# Designing a minibinder against a DUF4911 domain-containing protein

This site on a bacterial DUF4911 domain-containing protein poses a mixed chemical problem. An exposed strand edge offers backbone hydrogen bonds, while the helix beside it presents aromatic and aliphatic side chains bordered by glutamates. A binder has to pair with the strand and cover the nonpolar surface while accommodating those charges.

Target sequence: MNDENFLNLFFLIAPERFHFLKFIIEGYDNLGVVSSFNSDRGIVKIRCGGESFYELMELITELAPQIKHTLYGN

Starting minibinder, 78 residues: DDDSIIKVSPFDLPGYPNALLIAVYSKSEEKLKELVDLAISTIKEIAKKKGYTSVEVIPRTPEELPGKVIELLFLFKR

The predicted pose of the binder on its target:
């Protein structure tokens, strides 16, 4: 019954950084639930509470240089 | 209604390192606007905390899912 304010986030990252991102997110209490949506394409699903969105995005923007897709176009 | 999706794609553009594309999808127009406002306010506060001097937000509506998706391109400068 605690799903009322959950957000489904999909992050497009470098595929080789999936386990790095997973370790970091799961090291924080109650930040979100990380699952592989399509790890070969670097698509990571995170389900988080709406109140955790700021903290999660703050972390993601901090990690962006380390997780951004390495084979991207401009 | 749990159909809402937020897709986040960090990437680099010339002159704008660490650009961020956030795509928001929802069946509900009201929820779509709510999530767009949340994304904009959140990213602007984060950019301020990180010391960026400007945040440009460029909204787009992709033709393939009219009325259900809004894309937000965030560009940062120090």
């Amino acid at each position: 019954m605690n799903d009322e304010n959950f957000l489904n986030l999909f992050f497009l990252i470098a595929p080789e950084r999936f386990h790095f991102l997973k370790f970091i997110i799961e090291g924080y209490d109650n930040l979100g639930v990380v699952s592989s949506f399509n790890s070969d394409r670097g698509i990571v699903k995170i389900r988080c509470g709406g109140e955790s969105f700021y903290e999660l995005m703050e972390l993601i923007t901090e990690l962006a240089p380390q997780i951004k897709h390495t084979l991207y176009g401009n | 209604d749990d159909d809402s999706i937020i897709k986040v794609s960090p990437f680099d553009l010339p002159g704008y390192p660490n650009a961020l594309l956030i795509a928001v999808y929802s069946k509900s127009e009201e929820k779509l606007k709510e999530l767009v406002d949340l994304a904009i306010s959140t990213i602007k506060e984060i950019a301020k905390k990180k010391g960026y001097t400007s945040v440009e937000v460029i909204p787009r509506t992709p033709e393939e899912l009219p009325g259900k998706v809004i894309e937000l391109l965030f560009l940062f400068k120090r």

All structures and binding effects here are computed rather than measured.

In the starting design, I6 and V8 of the binder's first strand pair with the backbone of target N8, F10 and L12, and its first helix lies along target F53 to E62. Target residues are always marked as such, and unmarked residues are the binder's. Each candidate is made from the best design so far, called the parent, and compared with it.

## 1. S9A and I43T

What S9A and I43T do, basically, is reduce predicted binding. S9 on the first strand grazes target L12, and I43 on the helix grazes target M57. Neither replacement keeps a stable contact, so thinner packing may explain the loss, although P10 gains target A64. The parent stays.

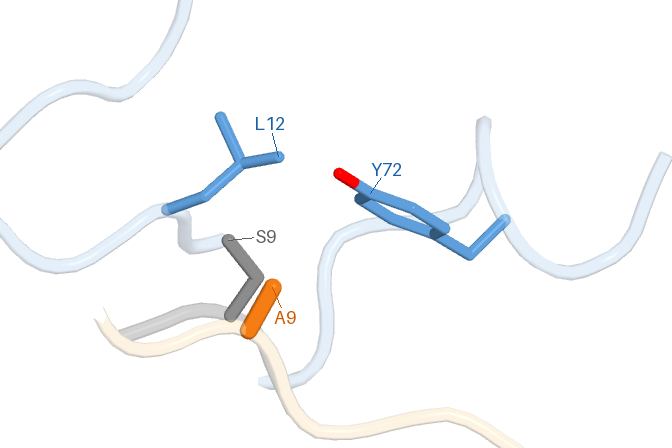
S9A near target L12 and Y72, with the old side chain gray, the new one orange and target residues blue. The close-ups each come from a single predicted structure, whose polar contacts are dashed; a bond that most other predictions lack is treated as absent in the text.

## 2. T42F, I46R and K50Y

As a variant of the parent, the candidate with T42F, I46R and K50Y is predicted to be a far weaker binder. In the parent's helix, T42 meets target F53 and Y54, I46 nestles among target Y54, M57, E58 and T61, and K50 forms a salt bridge with target E62. The candidate cannot be placed reliably. Added bulk or a partly buried charge could disrupt the helix pairing, but no single mutation can be blamed. All are dropped.

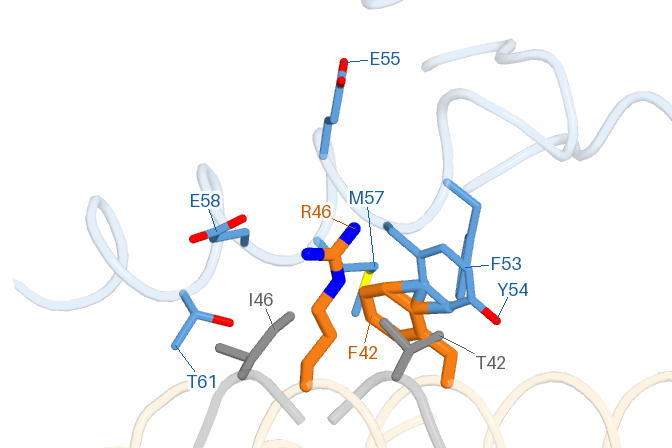
T42F and I46R with target F53, Y54, M57, E58 and T61.

## 3. I5A and N18E

Predicted annotation for I5A with N18E: affinity-neutral. Alanine still reaches target F10 from the first strand, and position 18 on the second strand trades glancing contact with target P65 and K68 for a similar touch on target T61. Packing elsewhere shows both gains and losses. The parent is kept.

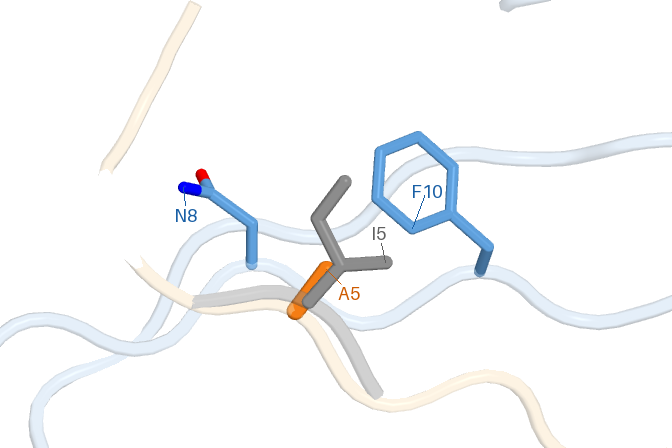
I5A beside target N8 and F10.

## 4. I5L and S9V

Given I5L and S9V, binding is expected to improve. Leucine rests on target F10 as isoleucine does, while valine turns serine's marginal contact with target L12 into proper packing. A nonpolar partner for that leucine is the likelier source of the gain, though the mutations are not tested apart. This candidate becomes the parent.

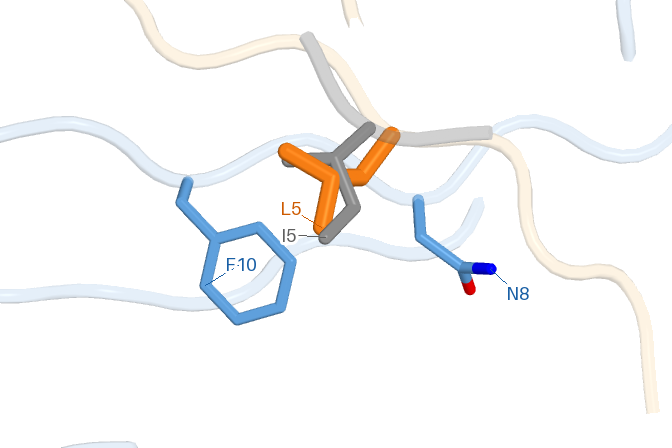
I5L beside target N8 and F10.

## 5. N18Q and L20F

What N18Q and L20F do is boost predicted binding. Both lie on the second strand. L20 only skims target M57 and T61, whereas the larger phenylalanine settles against target I60 and T61. Q18 gives up the hydrogen bond from N18 to target K68 and merely brushes target T61 and A64. The new packing may outweigh that loss, and both mutations carry forward.

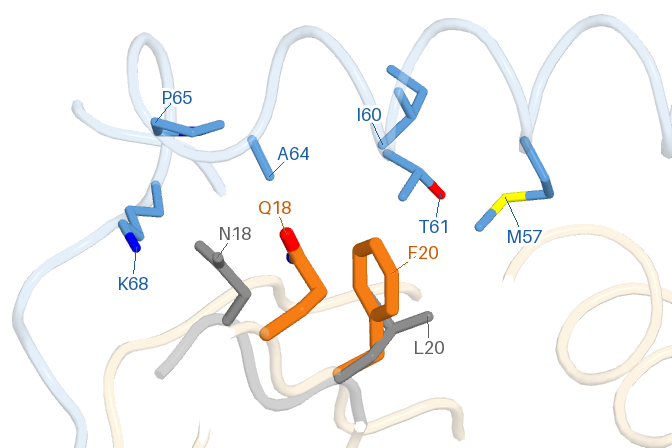
N18Q and L20F with target M57, I60, T61, A64 and K68.

## 6. L5Q and I46V

The variant with L5Q and I46V is modelled as binding about as well as the parent. Glutamine retains target F10, and valine retains target Y54, M57, E58 and T61. F20 and I43 close in on target M57, perhaps compensating for the smaller residue at 46. Neither mutation is adopted.

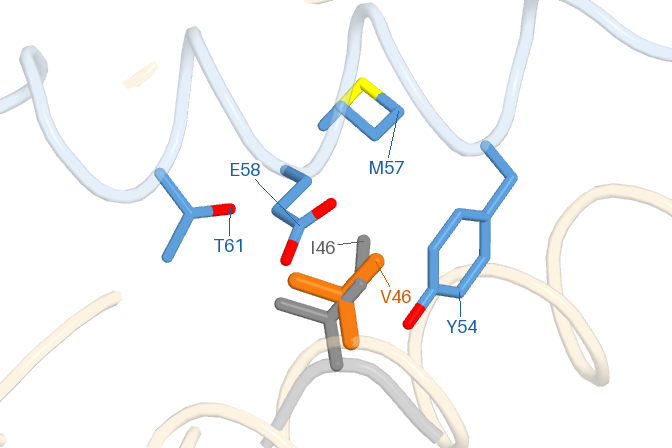
I46V among target Y54, M57, E58 and T61.

## 7. P10D and E45F

Predicted annotation for P10D with E45F: strongly affinity-reducing. In the parent, P10 at the end of the first strand lies against target K68, and E45 on the helix against target Y54. Aspartate near lysine and a ring near tyrosine look plausible, yet no trustworthy complex emerges. Losing proline's backbone constraint is one possible cause, but the contacts do not settle it. The parent stands.

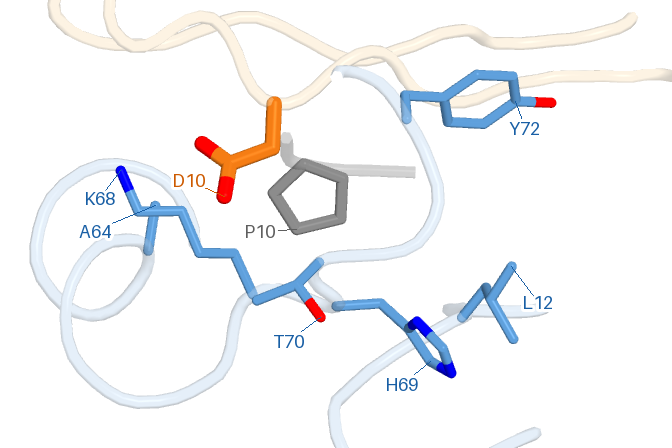
P10D laid onto the parent's pose, near target L12, A64, K68 and H69.

## 8. L5S and K7L

Given L5S and K7L, expected binding is essentially unaltered. Even serine at 5 stays against target F10, and leucine at 7 firms up lysine's faint contact with the same ring. F20 also picks up target M57, but the additions bring no net benefit, and the candidate is set aside.

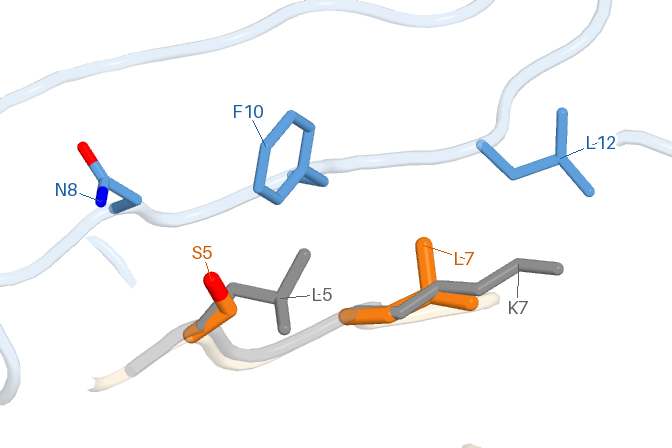
L5S and K7L with target N8, F10 and L12.

## 9. L5I and L35W

L5I and L35W basically leave predicted binding as it is. Isoleucine keeps target F10. On the helix, L35 hardly reaches target L7, while tryptophan spreads over target N5, L7 and G50. D1 also gains a salt bridge to target R47, and S4 a backbone hydrogen bond to target N8. The contacts do not explain why this broader interface fares no better. The parent remains.

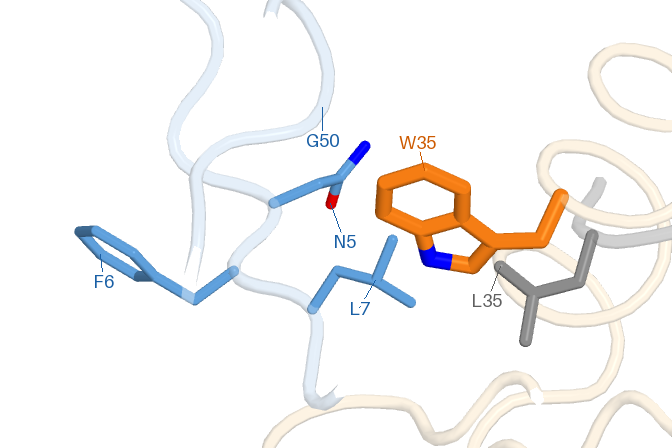
L35W near target N5, F6, L7 and G50.

## 10. I43M, K50R and E71R

As a variant of the parent, the candidate with I43M, K50R and E71R is predicted to be about equally effective. Methionine engages target M57 more fully than isoleucine. Arginine at 50 keeps target T61 but loses the salt bridge to target E62, and F20 loses target I60, so gains and losses may cancel. Position 71 on the fourth strand has no lasting contact either way. Nothing is carried forward.

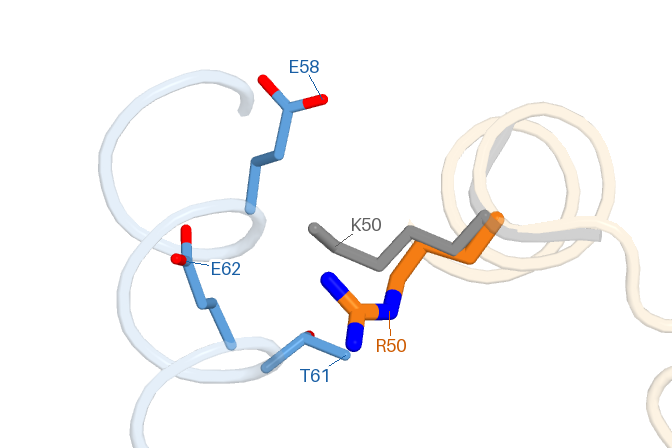
K50R beside target E58, T61 and E62.

## 11. V8Y and T42W

Annotation for V8Y with T42W: sharply affinity-reducing in the prediction. V8 pairs with the target strand and points its side chain at target F11 and M57, while T42 fits against target F53, Y54 and M57. The candidate has no dependable bound arrangement. Large rings probably overfill these central spaces, though either mutation alone could be responsible. Both are discarded.

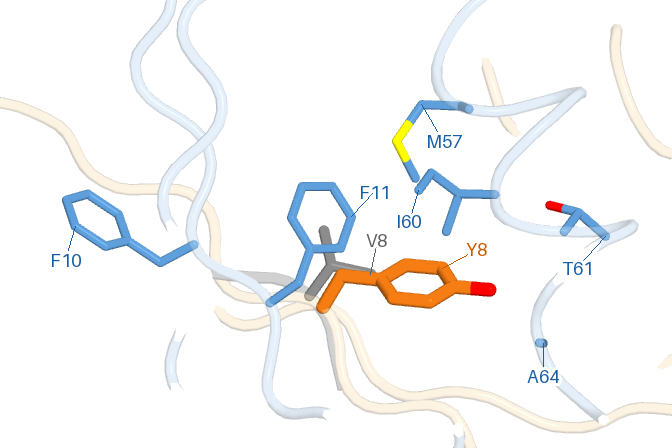
V8Y with target F10, F11, M57 and I60.

## 12. D2E and E45R

Given D2E and E45R, binding is expected to stay about the same. Glutamate at 2, in the N-terminal loop, just brushes target N8, where aspartate has no stable partner. Arginine at 45 leans on target Y54 as glutamate does, suggesting that this contact depends more on the side chain's methylene groups than on its charge. The parent is unchanged.

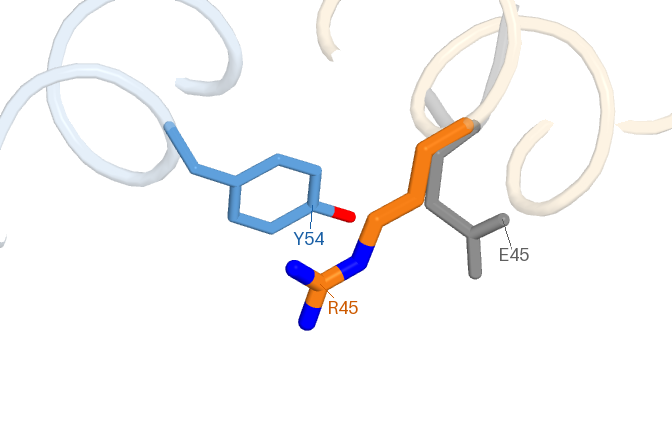
E45R beside target Y54.

## 13. D2Q and K50L

What D2Q and K50L do is leave modelled binding roughly where it stands. Position 2 stays free of the target. Leucine at 50 replaces the salt bridge to target E62 with packing and keeps target T61, which F76 now also meets. As in candidate 10, that salt bridge appears dispensable. The parent is retained.

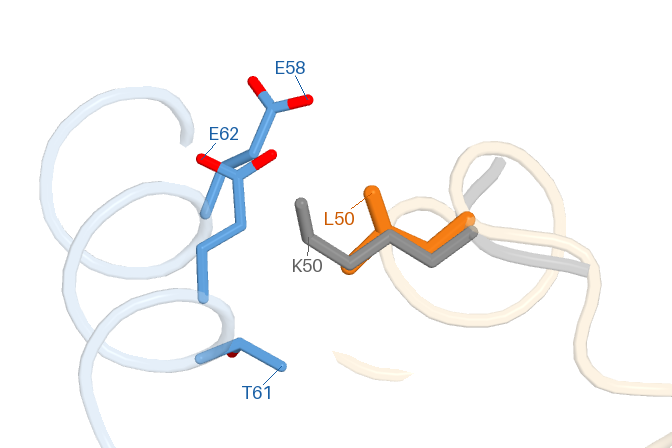
K50L beside target E58, T61 and E62.

## 14. I6G and V9F

The variant with I6G and V9F is predicted to be a much weaker binder than the parent. I6 contacts target L7, L9 and F53 and hydrogen-bonds to the backbone of target N8 and F10. Glycine keeps none of this. F9 still meets target L12, but the binder shifts, and V8 loses its backbone bond to that residue. Flexible glycine plausibly loosens the strand pairing, although the bulk of F9 may contribute. The candidate is rejected.

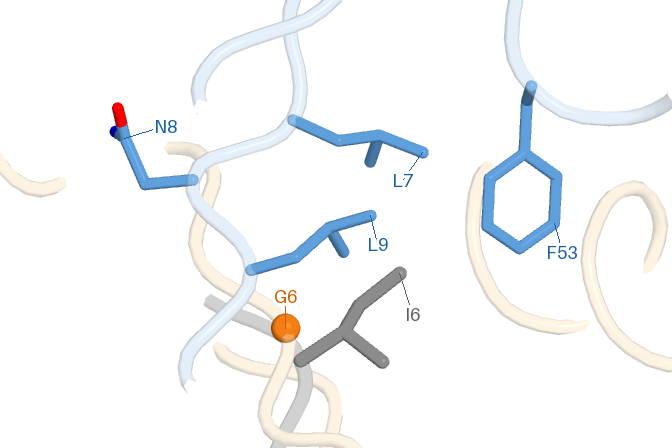
I6G with target L7, N8, L9 and F53.

## 15. K7F, A23T and I43M

Predicted annotation for K7F, A23T and I43M: affinity-enhancing. Where lysine only grazes target F10, phenylalanine covers a nonpolar patch formed by target F10, L12 and I43. The binder's M43 engages target M57, and position 23 on the second strand remains outside the interface. Elsewhere K50 gains target E58, while I6 loses target F53 and F20 loses target I60. Since I43M also appears in the neutral candidate 10, K7F is the likeliest contributor, though it is not isolated. All three mutations enter the parent.

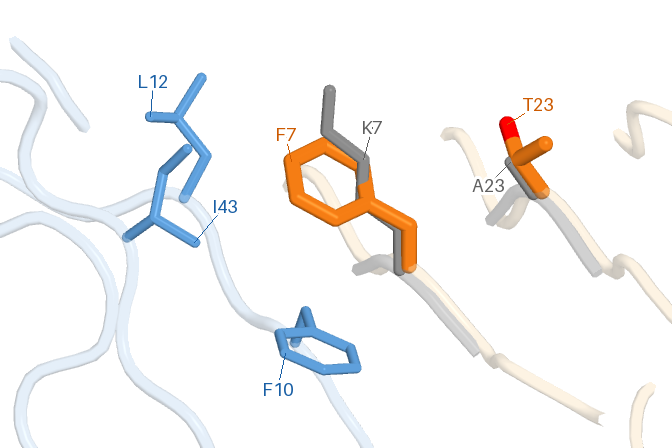
K7F and A23T with target F10, L12 and I43.

## 16. V9L, E45M and I46K

Given V9L, E45M and I46K, expected binding is greatly diminished. In the parent, V9 touches target L12, E45 touches target Y54, and I46 sits among target Y54, M57, E58 and T61. The candidate's placement is too uncertain to yield contacts. Together with candidate 2, this hints that 46 tolerates a long, charged side chain poorly despite nearby target E58, but both candidates carry other mutations. The parent stays.

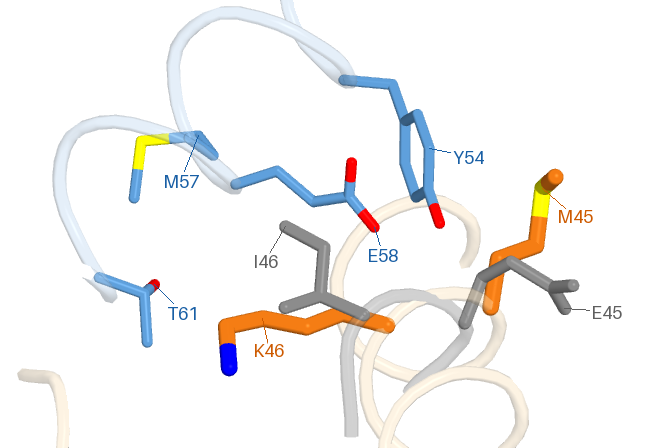
I46K and E45M with target Y54, M57, E58 and T61.

## 17. D2E and F7Y

D2E and F7Y basically leave computed binding unchanged. Position 2 loses a faint touch on target N8. Tyrosine keeps target F10 but lets go of target L12 and I43, while I6 regains target F53. The wider reach of F7 may therefore be inessential, or its loss may be offset. F7 is retained, as is D2.

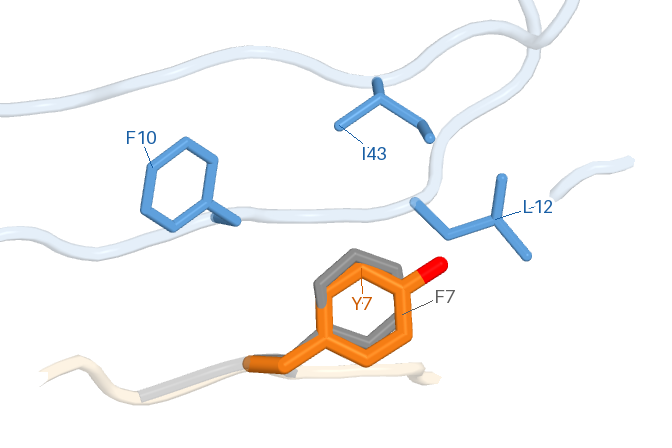
F7Y near target F10, L12 and I43.

## 18. F7L, P10A and L38Q

As a variant of the parent, the candidate with F7L, P10A and L38Q is predicted to bind more weakly. Leucine at 7 reaches only target F10, and alanine at 10 loosens the contact with target K68. On the helix, Q38 keeps target F53 and adds a hydrogen bond to the backbone of target G50, while D1 pairs with target R47. These polar gains apparently fail to make up for losing the aromatic ring and the proline. None of the mutations is kept.

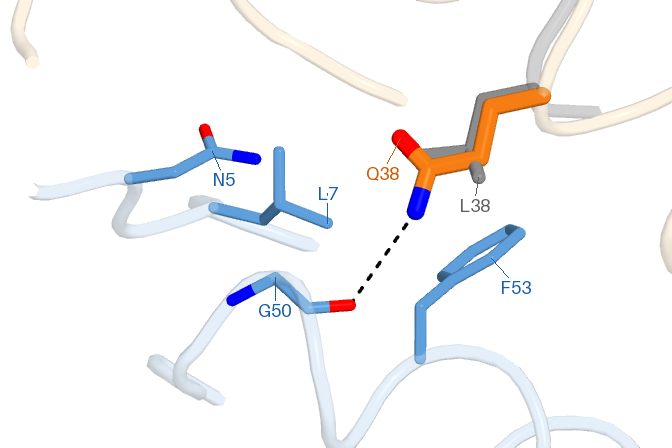
L38Q near target N5, L7, G50 and F53.

## 19. L5F and Q18N

Predicted annotation for L5F with Q18N: affinity-neutral. Phenylalanine keeps target F10 and adds target N8, and I6 recovers target F53. The shorter asparagine loses glutamine's packing on target T61 and its hydrogen bond to that residue's backbone. The changes may balance or may each matter little, and the parent stands.

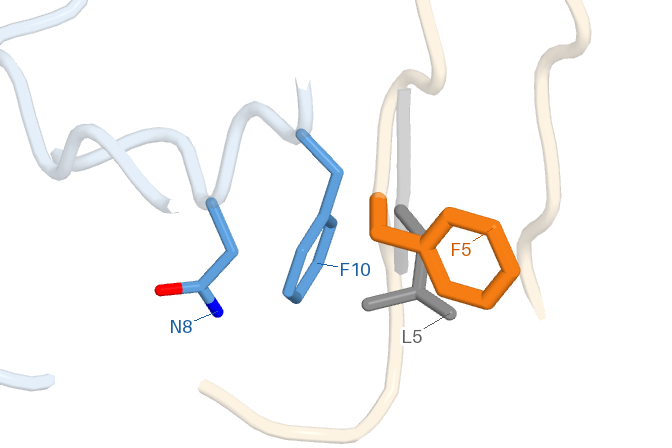
L5F beside target N8 and F10.

## The resulting design

Candidate 15 is the best overall, with predicted binding far better than at the start and a confidently modelled interface. It carries I5L, K7F, S9V, N18Q, L20F, A23T and I43M.

Final sequence: DDDSLIFVVPFDLPGYPQAFLITVYSKSEEKLKELVDLAISTMKEIAKKKGYTSVEVIPRTPEELPGKVIELLFLFKR

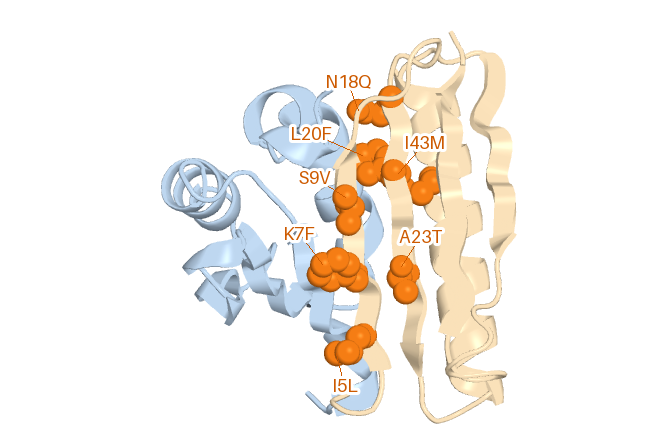
The final complex, with the target pale blue, the binder pale orange and side chains that differ from the start as orange spheres.

## What this target wants from a binder

The predictions favor a strand paired with target N8, F10 and L12, anchored by branched aliphatic residues at 6 and 8. They also favor nonpolar cover for target F10 and L12, with an aromatic ring at 7 and valine at 9. P10 and D12 meet target K68, the latter through a salt bridge.

Along the target helix, the favored arrangement has a small residue at 42, isoleucine or valine at 46, and phenylalanine at 20 against target T61. L38 and M43 cover target F53 and M57, and K49 pairs with target E58. Position 5 accepts widely varied side chains, and neither the negative charge at 45 nor the salt bridge from 50 appears necessary.

The predictions argue against glycine at 6, large rings at 8 or 42, a positive charge at 46 and replacement of P10. Each of these warnings is inferred from mutations made in combination. Overall, they favor preserving the snug center and adding nonpolar packing immediately beside it.